Q: A tryptophan on a helix, near an acidic loop, marks this site on a Spirochaetales protein containing a dinitrogenase iron-molybdenum cofactor biosynthesis domain.

The target is: MADKEKTVESSPSKYRVAVASTDGESVNIHYGKSNLFYIYYVDDETGYDLVEKRSVTPVCQDGSHVKSDMEESVKQFKDCKYVVASRIGAGALQALTSSGIISMELPGSIDDAILKVWKYNRVQGLFSNLQSE

The starting antibody Fv is: VH: QVQLQQSGAELVKPGASVKISCKASGYTFTRAYFNWVKQRPGKGLEWIGQISLRTGSTNYNGKFKGKATLTADKSSSTAYMQFSSLTSEDSAVYFCARSNYFDDDSLYYWGQGTTLTVSS VL: DIQMTQTTSSLSASLGDRVSISCRASQDIDLELNWYQQKPDGTVKLLIHYTALLASGVPSRFSGSGFGTDYSLTITNLEQEDIATYFCQQSYSSPVTFGAGTKLEIK

Predicted complex (target, then binder):
């Protein structure tokens, strides 16, 4: 039941999305300024389910806390296929892409953002299947 | 696993009304649509319409407006299809089918079918 | 309404064969094409959605392809349990519509 659905498994229909959010309801903060990411497990059948609230050190703090670089920041999301924020700077975009993580700027409700991720993921899965033939 | 259980076969006379039920069990959520599909021998499959359990909103194939009425009961996760003014052309197997969370118009889960026979 | 045409109403093949079933839409349906299997006992299941994405639990010997108006379902290494009628369905525009079906028999 739910326990099996929370196990990380590589599948076109099952994956994790990290969402930068201050309130757990909206995508309302820049990737580099967020100290909190909501980690969702997305499943075509059940929709999405919050599986973790992940505290992170913001990359774009006012210089007084410069211990991590962008490469270290993105390692915190290696279990995620997607990272979603209201804005994502060029440095973050490059680092996430280099780590194989797809980033998307999707301000608005988390429900709408996850639907857009799902629509994108469906199309990407189709092209991956076509390329392998 | 979502399972859909439909009410049993119906034998009715022309001009009668009938109400067919479809009860969902397993993990269910109200966003998904319940769809109804007619299958006559030699005619293939015809989509009748759909109803949202969450909102009660309906969308009908124009061929079935005025013939079929879709309703739902959230508390029992049950969808209903009622026919009126039955004729022999309404004799068919009727399936209910449910979408998944994101894809409203693809029929991921199917009931076993309900045979309706309209005979004088 | 969008008409879905499966010109082959039945086809016979041997175990282990590769078969393809065609489906044509009366207009471009932007890859929004599904395939369903109806077994002889009448039970129906989704095989493929969005042209080529396998539904949960469907063997990889099933595959789909297509573009625009022309779509196909391919079954490789045909097995006895593949005896069924196969329907295409467009999910692009309301009302959703089905092809007339292609009955697959094992000779």
């Amino acid at each position: 039941m739910a326990d099996k659905e929370k196990t990380v498994e590589s599948s076109p229909s099952k994956y994790r999305v990290a969402v930068a959010s201050t309130d757990g309801e909206s995508v309302n903060i820049h990737y580099g300024k967020s100290n909190l990411f909501y980690i969702y497990y997305v499943d075509d059948e059940t929709g999405y389910d919050l599986v973790e609230k992940r505290s992170v050190t913001p990359v774009c703090q006012d210089g007084s806390h410069v211990k991590s670089d962008m490469e270290e920041s993105v390692k915190q999301f290696k279990d995620c296929k997607y990272v979603v924020a209201s804005r994502i700077g060029a440095g973050a975009l490059q680092a996430l892409t280099s780590s194989g993580i797809i980033s998307m700027e999707l301000p608005g409700s988390i429900d709408d953002a996850i639907l857009k991720v799902w629509k994108y993921n469906r199309v990407q899965g189709l092209f991956s299947n076509l390329q392998s033939e | 696993q979502v399972q859909l259980q439909q009410s049993g076969a119906e034998l009715v006379k022309p001009g009668a009304s009938v109400k067919i039920s479809c009860k969902a069990s397993g993990y269910t959520f109200t966003r998904a649509y319940f769809n109804w599909v007619k299958q006559r021998p030699g005619k293939g499959l015809e989509w009748i319409g759909q109803i949202s359990l969450r909102t009660g909103s309906t969308n009908y194939n124009g061929k079935f407006k005025g013939k079929a009425t879709l309703t739902a009961d959230k508390s029992s996760s049950t969808a209903y299809m009622q026919f009126s003014s039955l004729t022999s052309e309404d004799s068919a197997v009727y399936f209910c089918a449910r979408s998944n969370y994101f894809d409203d118009d693809s029929l991921y889960y199917w009931g076993q079918g309900t045979t309706l026979t309209v005979s004088s | 309404d969008i008409q879905m045409t499966q010109t082959t109403s039945s086809l016979s093949a041997s175990l282990g064969d590769r078969v393809s079933i065609s489906c044509r839409a009366s207009q471009d349906i932007d890859l929004e094409l599904n395939w369903y299997q109806q077994k002889p006992d009448g039970t129906v299941k989704l095989l493929i959605h969005y042209t080529a994405l396998l539904a949960s639990g469907v063997p990889s010997r099933f595959s789909g392809s297509g573009f625009g108006t022309d779509y196909s379902l391919t079954i490789t290494n045909l097995e006895q349990e593949d005896i069924a009628t196969y329907f295409c369905q467009q999910s692009y525009s309301s009302p959703v519509t089905f092809g007339a079906g292609t009955k697959l028999e094992i000779k």

How do they meet?

A: The structures and every shift in binding come from computation, not measurement. Numbering is sequential along each chain; H: and L: mark the binder's heavy and light chains, and target residues have no prefix. In CDR-H3, H:F102 lies between the V42–G47 stretch and the helix bearing I114, L115 and the tryptophan, W118. H:R98 and H:Y109 engage E45, CDR-H1 rests on T46, and the light chain covers the helix around R122 and L126. This design is the reference until a variant beats it.

Q: Does H:Y27→H + H:Y101→I weaken or strengthen binding?

A: It weakens predicted binding. In CDR-H1, H:Y27 rests on T46, whereas histidine only grazes D49. H:Y101 lies against T46 and G47 and shares a backbone hydrogen bond with D44; isoleucine meets Y48 instead as the binder shifts. New interactions, including an H:R31 salt bridge to D111, apparently fail to compensate.

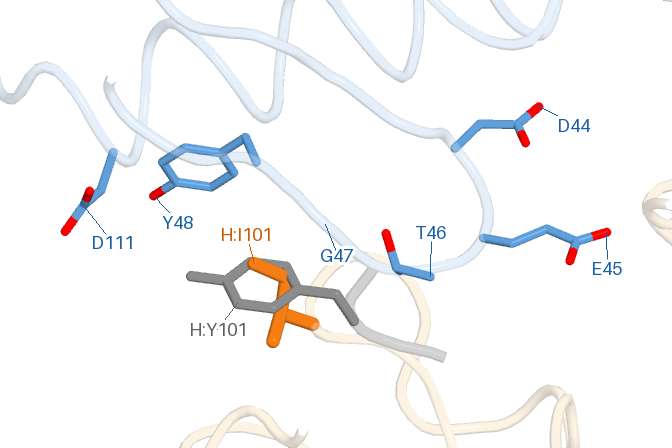
H:Y101→I near D44, T46, G47 and Y48, with the old side chain gray, the new one orange and target residues blue. Each close-up shows one of several predicted models, with close polar atoms joined by dashes; the discussion ignores those that don't recur across predictions.

Q: How does H:F102→Y + L:A52→T bind compared with the reference?

A: Far more weakly, by prediction, with no reliable placement on the target. Tyrosine adds a hydroxyl among the nonpolar V42, I114, L115 and W118, where burial may be costly. Threonine also enlarges a CDR-L2 residue that skims L126 and N129, so either change could be responsible.

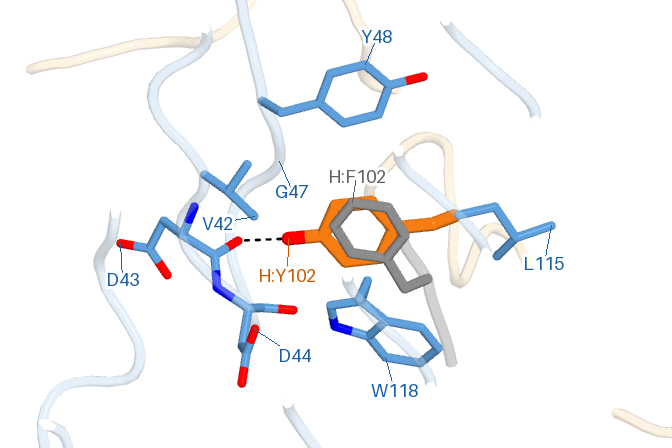
H:F102→Y with V42, D44, L115 and W118.

Q: Does H:Y101→F + H:D103→Q + L:Y50→F affect binding?

A: It seems to: modelled binding weakens. In a shifted pose, H:F101 leaves the D44–G47 stretch for Y48, D111 and L115. H:Q103 stays on W118 and adds a hydrogen bond to R122, while L:F50 keeps R122 and L126 but loses V123. H:Y109 also loses its hydrogen bond to E45, so a looser hold on the acidic loop may contribute.

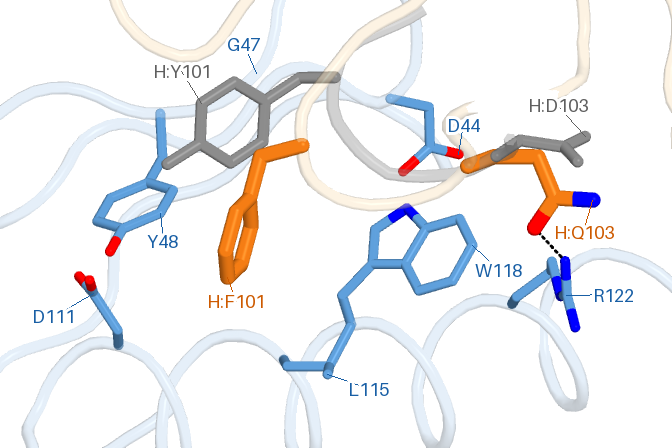
H:Y101→F + H:D103→Q with Y48, D111, L115, W118 and R122.

Q: Is H:N100→S + H:Y109→T better, worse or a tie?

A: Worse, as computed. H:N100 sits against D44, but serine only brushes D44 and T46. Threonine gives up the tyrosine's packing and hydrogen bond with E45. The binder moves and H:Y108 meets E45 instead; the shorter side chains probably lack the reach this loop needs.

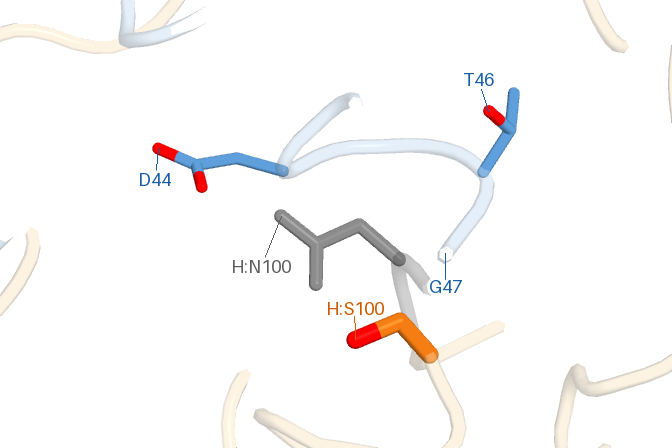
H:N100→S with D44, T46 and G47, the old binder overlaid on the new pose.

Q: Does H:F29→S + H:A32→V + L:A52→V enhance binding?

A: No, predicted binding falls sharply, and the pose becomes uncertain. Serine removes a ring from T46. The valines add branched bulk at H:A32, which has no lasting target contact, and at L:A52, beside L126 and N129. The contacts do not reveal which change matters.

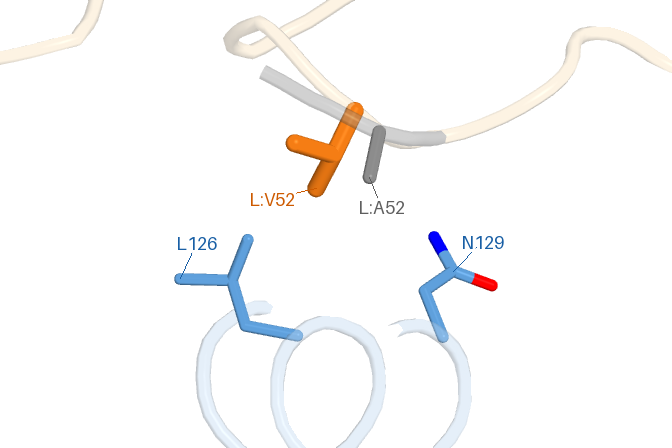
L:A52→V beside L126 and N129.

Q: If the reference acquires H:N100→Y + H:D103→W + H:Y109→R, which way does binding move?

A: Steeply downward, the prediction suggests, with no dependable pose. The original residues touch D44, W118 and E45, respectively. Arginine might seem a natural partner for E45, but it arrives with two large rings that may crowd CDR-H3.

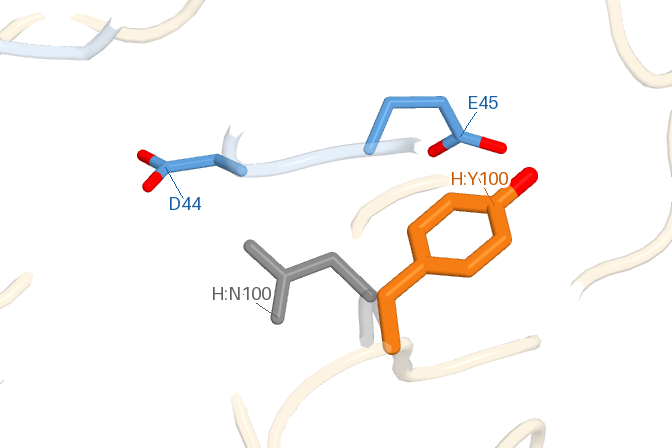
H:N100→Y near D44 and E45, the variant overlaid on the reference pose.

Q: Does H:Y109→N + L:L31→M weaken or strengthen binding?

A: It weakens it in the model. Methionine preserves the CDR-L1 leucine's contact with L126, but asparagine loses the tyrosine's hold on E45. As the pose shifts, H:Y101 leaves T46 and G47. This again hints that a small polar residue suits H:109 poorly.

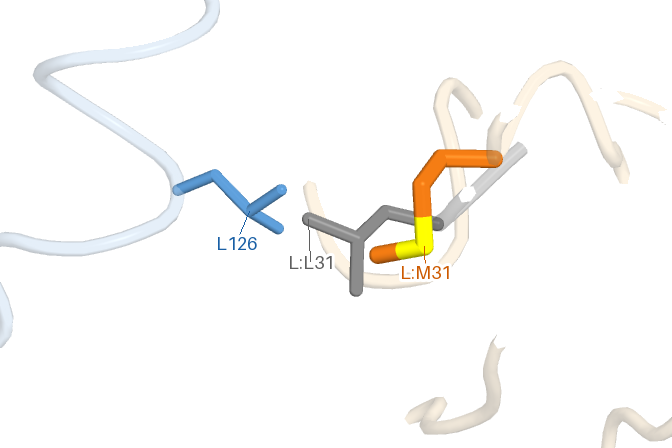
L:L31→M beside L126.

Q: How does H:F102→D + L:L53→M compare with the reference?

A: It is predicted to bind far more weakly, and cannot be placed with confidence. Aspartate puts a negative charge among hydrophobic side chains and near D44, a plausible double penalty. The methionine's effect, where leucine lies along R122, G125 and L126, cannot be separated out.

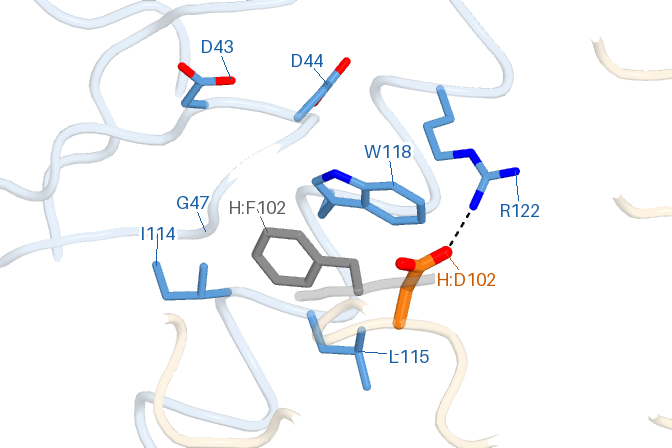
H:F102→D with D44, I114, L115 and W118.

Q: Does H:F29→W + H:R98→K + L:L31→Q affect binding?

A: Apparently so: computed binding drops greatly, leaving no trustworthy pose. Tryptophan enlarges the ring on T46, lysine shortens the side chain that forms a salt bridge with E45, and glutamine puts a polar group by L126. Any of these could disturb the fit.

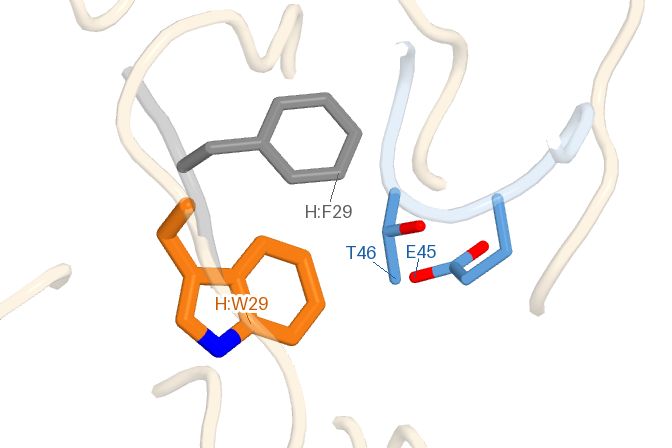
H:F29→W near E45 and T46, the variant overlaid on the reference pose.

Q: Better, worse or tie for H:Y101→W + L:E32→S?

A: Much worse, by prediction, and the arrangement is unresolved. Tryptophan may be too bulky where tyrosine meets D44, T46 and G47. Serine also removes a negative charge near R122, though the glutamate makes only glancing contact there.

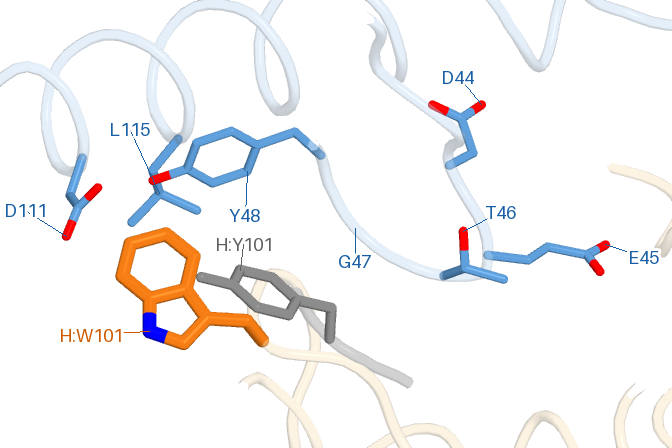
H:Y101→W with D44, T46, G47 and Y48.

Q: Does H:Y27→K + H:F29→M + H:R98→K enhance binding?

A: No, it reduces expected binding. Both original rings rest on T46; in the shifted pose H:K27 has no stable contact, while H:M29 stretches from T46 to D49. H:K98 loses the arginine's salt bridge to E45 and only grazes T46. The losses seem to outweigh methionine's wider reach.

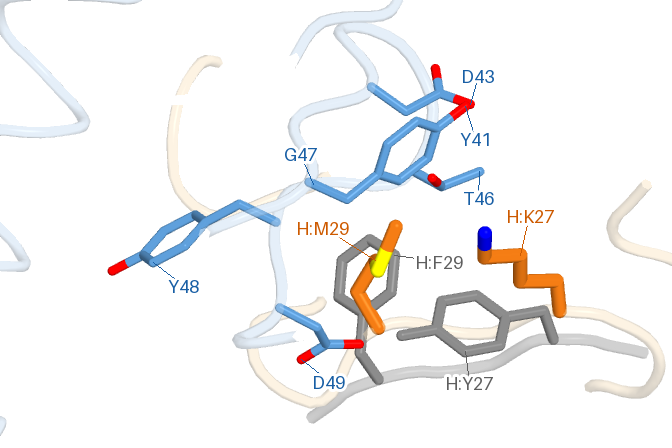
H:F29→M + H:Y27→K with T46, G47, Y48 and D49, the old binder overlaid on the new pose.

Q: With H:F29→S + H:F102→L + L:L53→F, which way would binding move?

A: Upward, by prediction, so this becomes the reference. H:S29 trades packing on T46 for a hydrogen bond to D49. As the binder shifts, D49 also gains a hydrogen bond from H:Y27 and a salt bridge from H:R31. H:L102 stays hydrophobic but covers less than the ring, touching G47, Y48 and W118. L:F53 keeps G125 and L126 but loses R122. The polar network around D49 may explain the gain, though the same serine also appears in a much weaker variant.

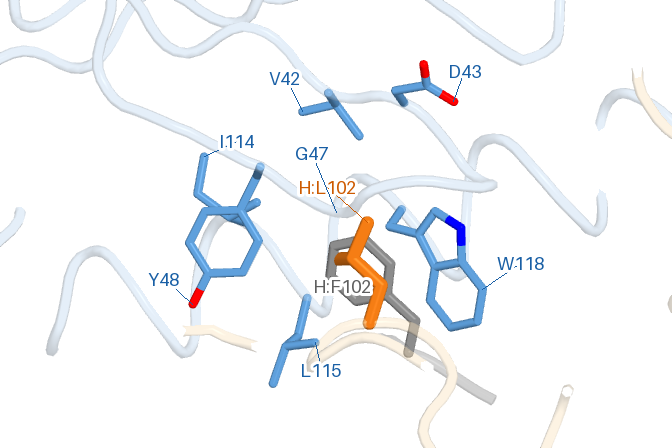
H:F102→L with G47, Y48, L115 and W118.

Q: Does H:N100→L + H:L102→V + L:A52→I weaken or strengthen binding?

A: It greatly weakens modelled binding. In the reference, H:N100 hydrogen-bonds to the backbone of D44 and E45; leucine, lacking the side-chain amide, merely rests against E45 and T46. The pose shifts, and H:V102 meets D111 instead of G47, Y48 and W118. L:I52 makes fuller contact with L126 than alanine does, probably too little to offset those losses.

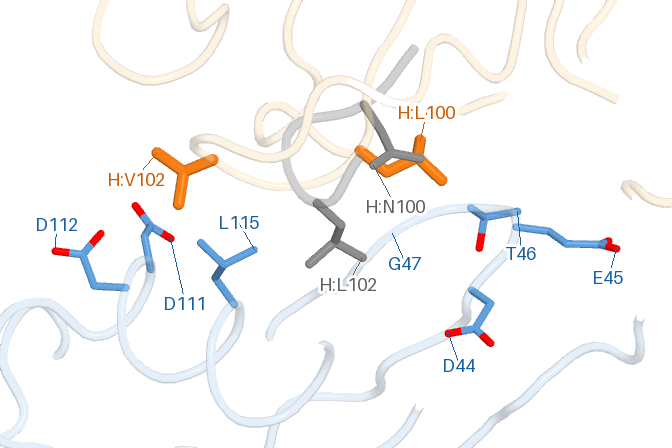
H:N100→L + H:L102→V with D44, E45, T46 and D111.

Q: How does H:Y101→F + H:D104→P bind relative to the reference?

A: More tightly, as computed, and both changes carry forward. H:Y101 only skims Y48 and L115, and phenylalanine skims just Y48; neither residue at H:104 holds a target contact. The gains lie elsewhere: H:L102 reaches L115, H:Y109 regains its hydrogen bond to E45, and L:E32 forms a salt bridge with R122. Proline may stiffen CDR-H3 in a useful shape, but its effect is not isolated.

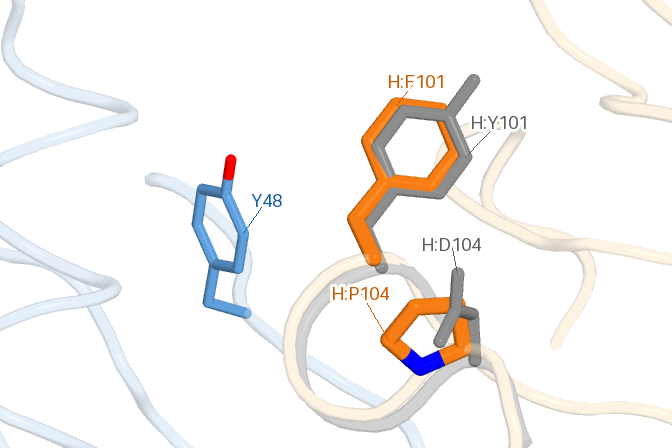
H:Y101→F + H:D104→P with Y48.

Q: Does H:D105→N + H:Y109→F + L:F53→L affect binding?

A: It seems to: predicted binding improves, making this the reference. H:F109 stays against E45 and T46 without the tyrosine's hydrogen bond to E45, and L:S56 also loses a bond to E45. The restored L:L53 touches R122, G125 and L126, as phenylalanine does, and H:105 has no lasting contact either way. These contacts do not explain the gain; shedding a negative charge near an acidic site might help.

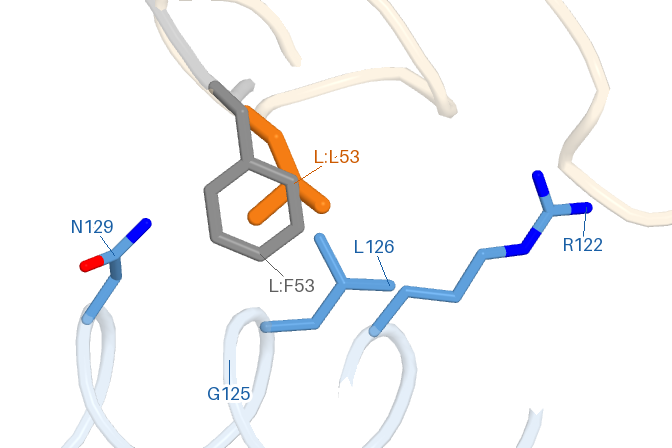
L:F53→L with R122, G125, L126 and N129.

Q: Is H:Y108→R + H:F109→E + L:Y50→L better, worse or a tie?

A: Far worse, in the prediction. H:R108 keeps the tyrosine's contacts with D44 and E45 and adds a hydrogen bond to the D44 backbone. However, H:E109 loses the ring's packing and hardly reaches E45, which may repel it. L:L50 retains R122 but gives up V123 and L126.

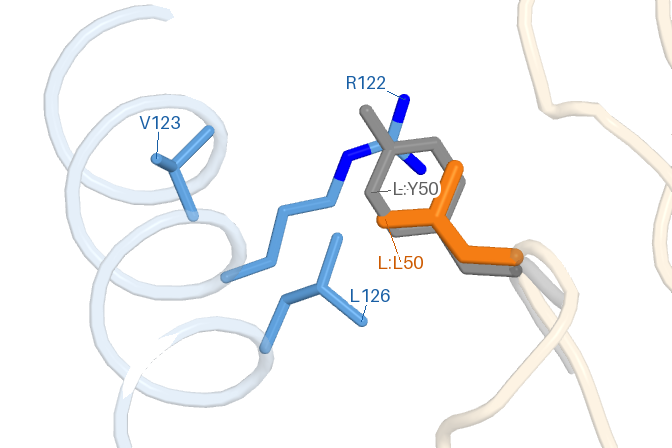
L:Y50→L with R122, V123 and L126.

Q: Which design is best overall?

A: The one carrying H:F29→S + H:Y101→F + H:F102→L + H:D104→P + H:D105→N + H:Y109→F, with the original light chain. It is predicted to bind far better than the start, with a confidently modelled interface.

Its sequence is: VH: QVQLQQSGAELVKPGASVKISCKASGYTSTRAYFNWVKQRPGKGLEWIGQISLRTGSTNYNGKFKGKATLTADKSSSTAYMQFSSLTSEDSAVYFCARSNFLDPNSLYFWGQGTTLTVSS VL: DIQMTQTTSSLSASLGDRVSISCRASQDIDLELNWYQQKPDGTVKLLIHYTALLASGVPSRFSGSGFGTDYSLTITNLEQEDIATYFCQQSYSSPVTFGAGTKLEIK

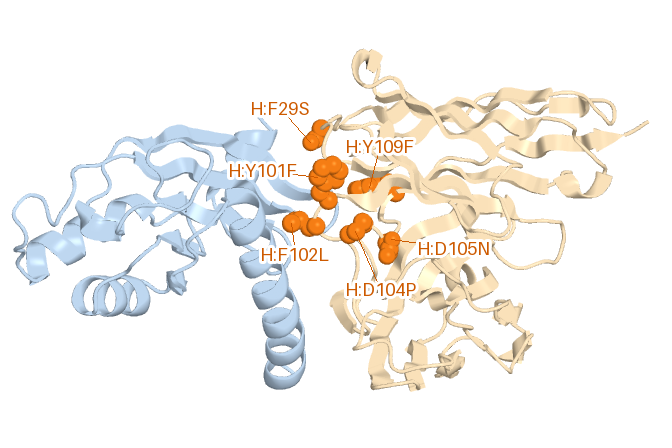
The final complex, with the target pale blue, the binder pale orange and side chains that differ from the start as orange spheres.

Q: What does this target want from a binder?

A: The changes come in groups, so each preference is an inference. The predictions favor a hydrophobic residue at H:102, where leucine lies against G47, Y48, I114, L115 and W118. Around the acidic loop, they favor hydrogen-bond donors to the target backbone, H:N100 for D44 and E45 and H:R98 for T46, with aromatic rings at H:108 and H:109. The ring at H:109 does not need a hydroxyl. On the adjoining strand, H:Y27 bonds to D49 and H:R31 rests on Y48.

Along the helix, they favor H:D103 and L:E32 pairing with R122, while L:Y50 and L:L53 cover the nonpolar surface around L126. Proline at H:104 and neutral asparagine at H:105 may help indirectly.

They disfavor combinations that put polar or charged groups at H:102, replace H:N100 or H:R98, remove the ring at H:109, enlarge L:A52, or introduce tryptophan into the heavy-chain loops.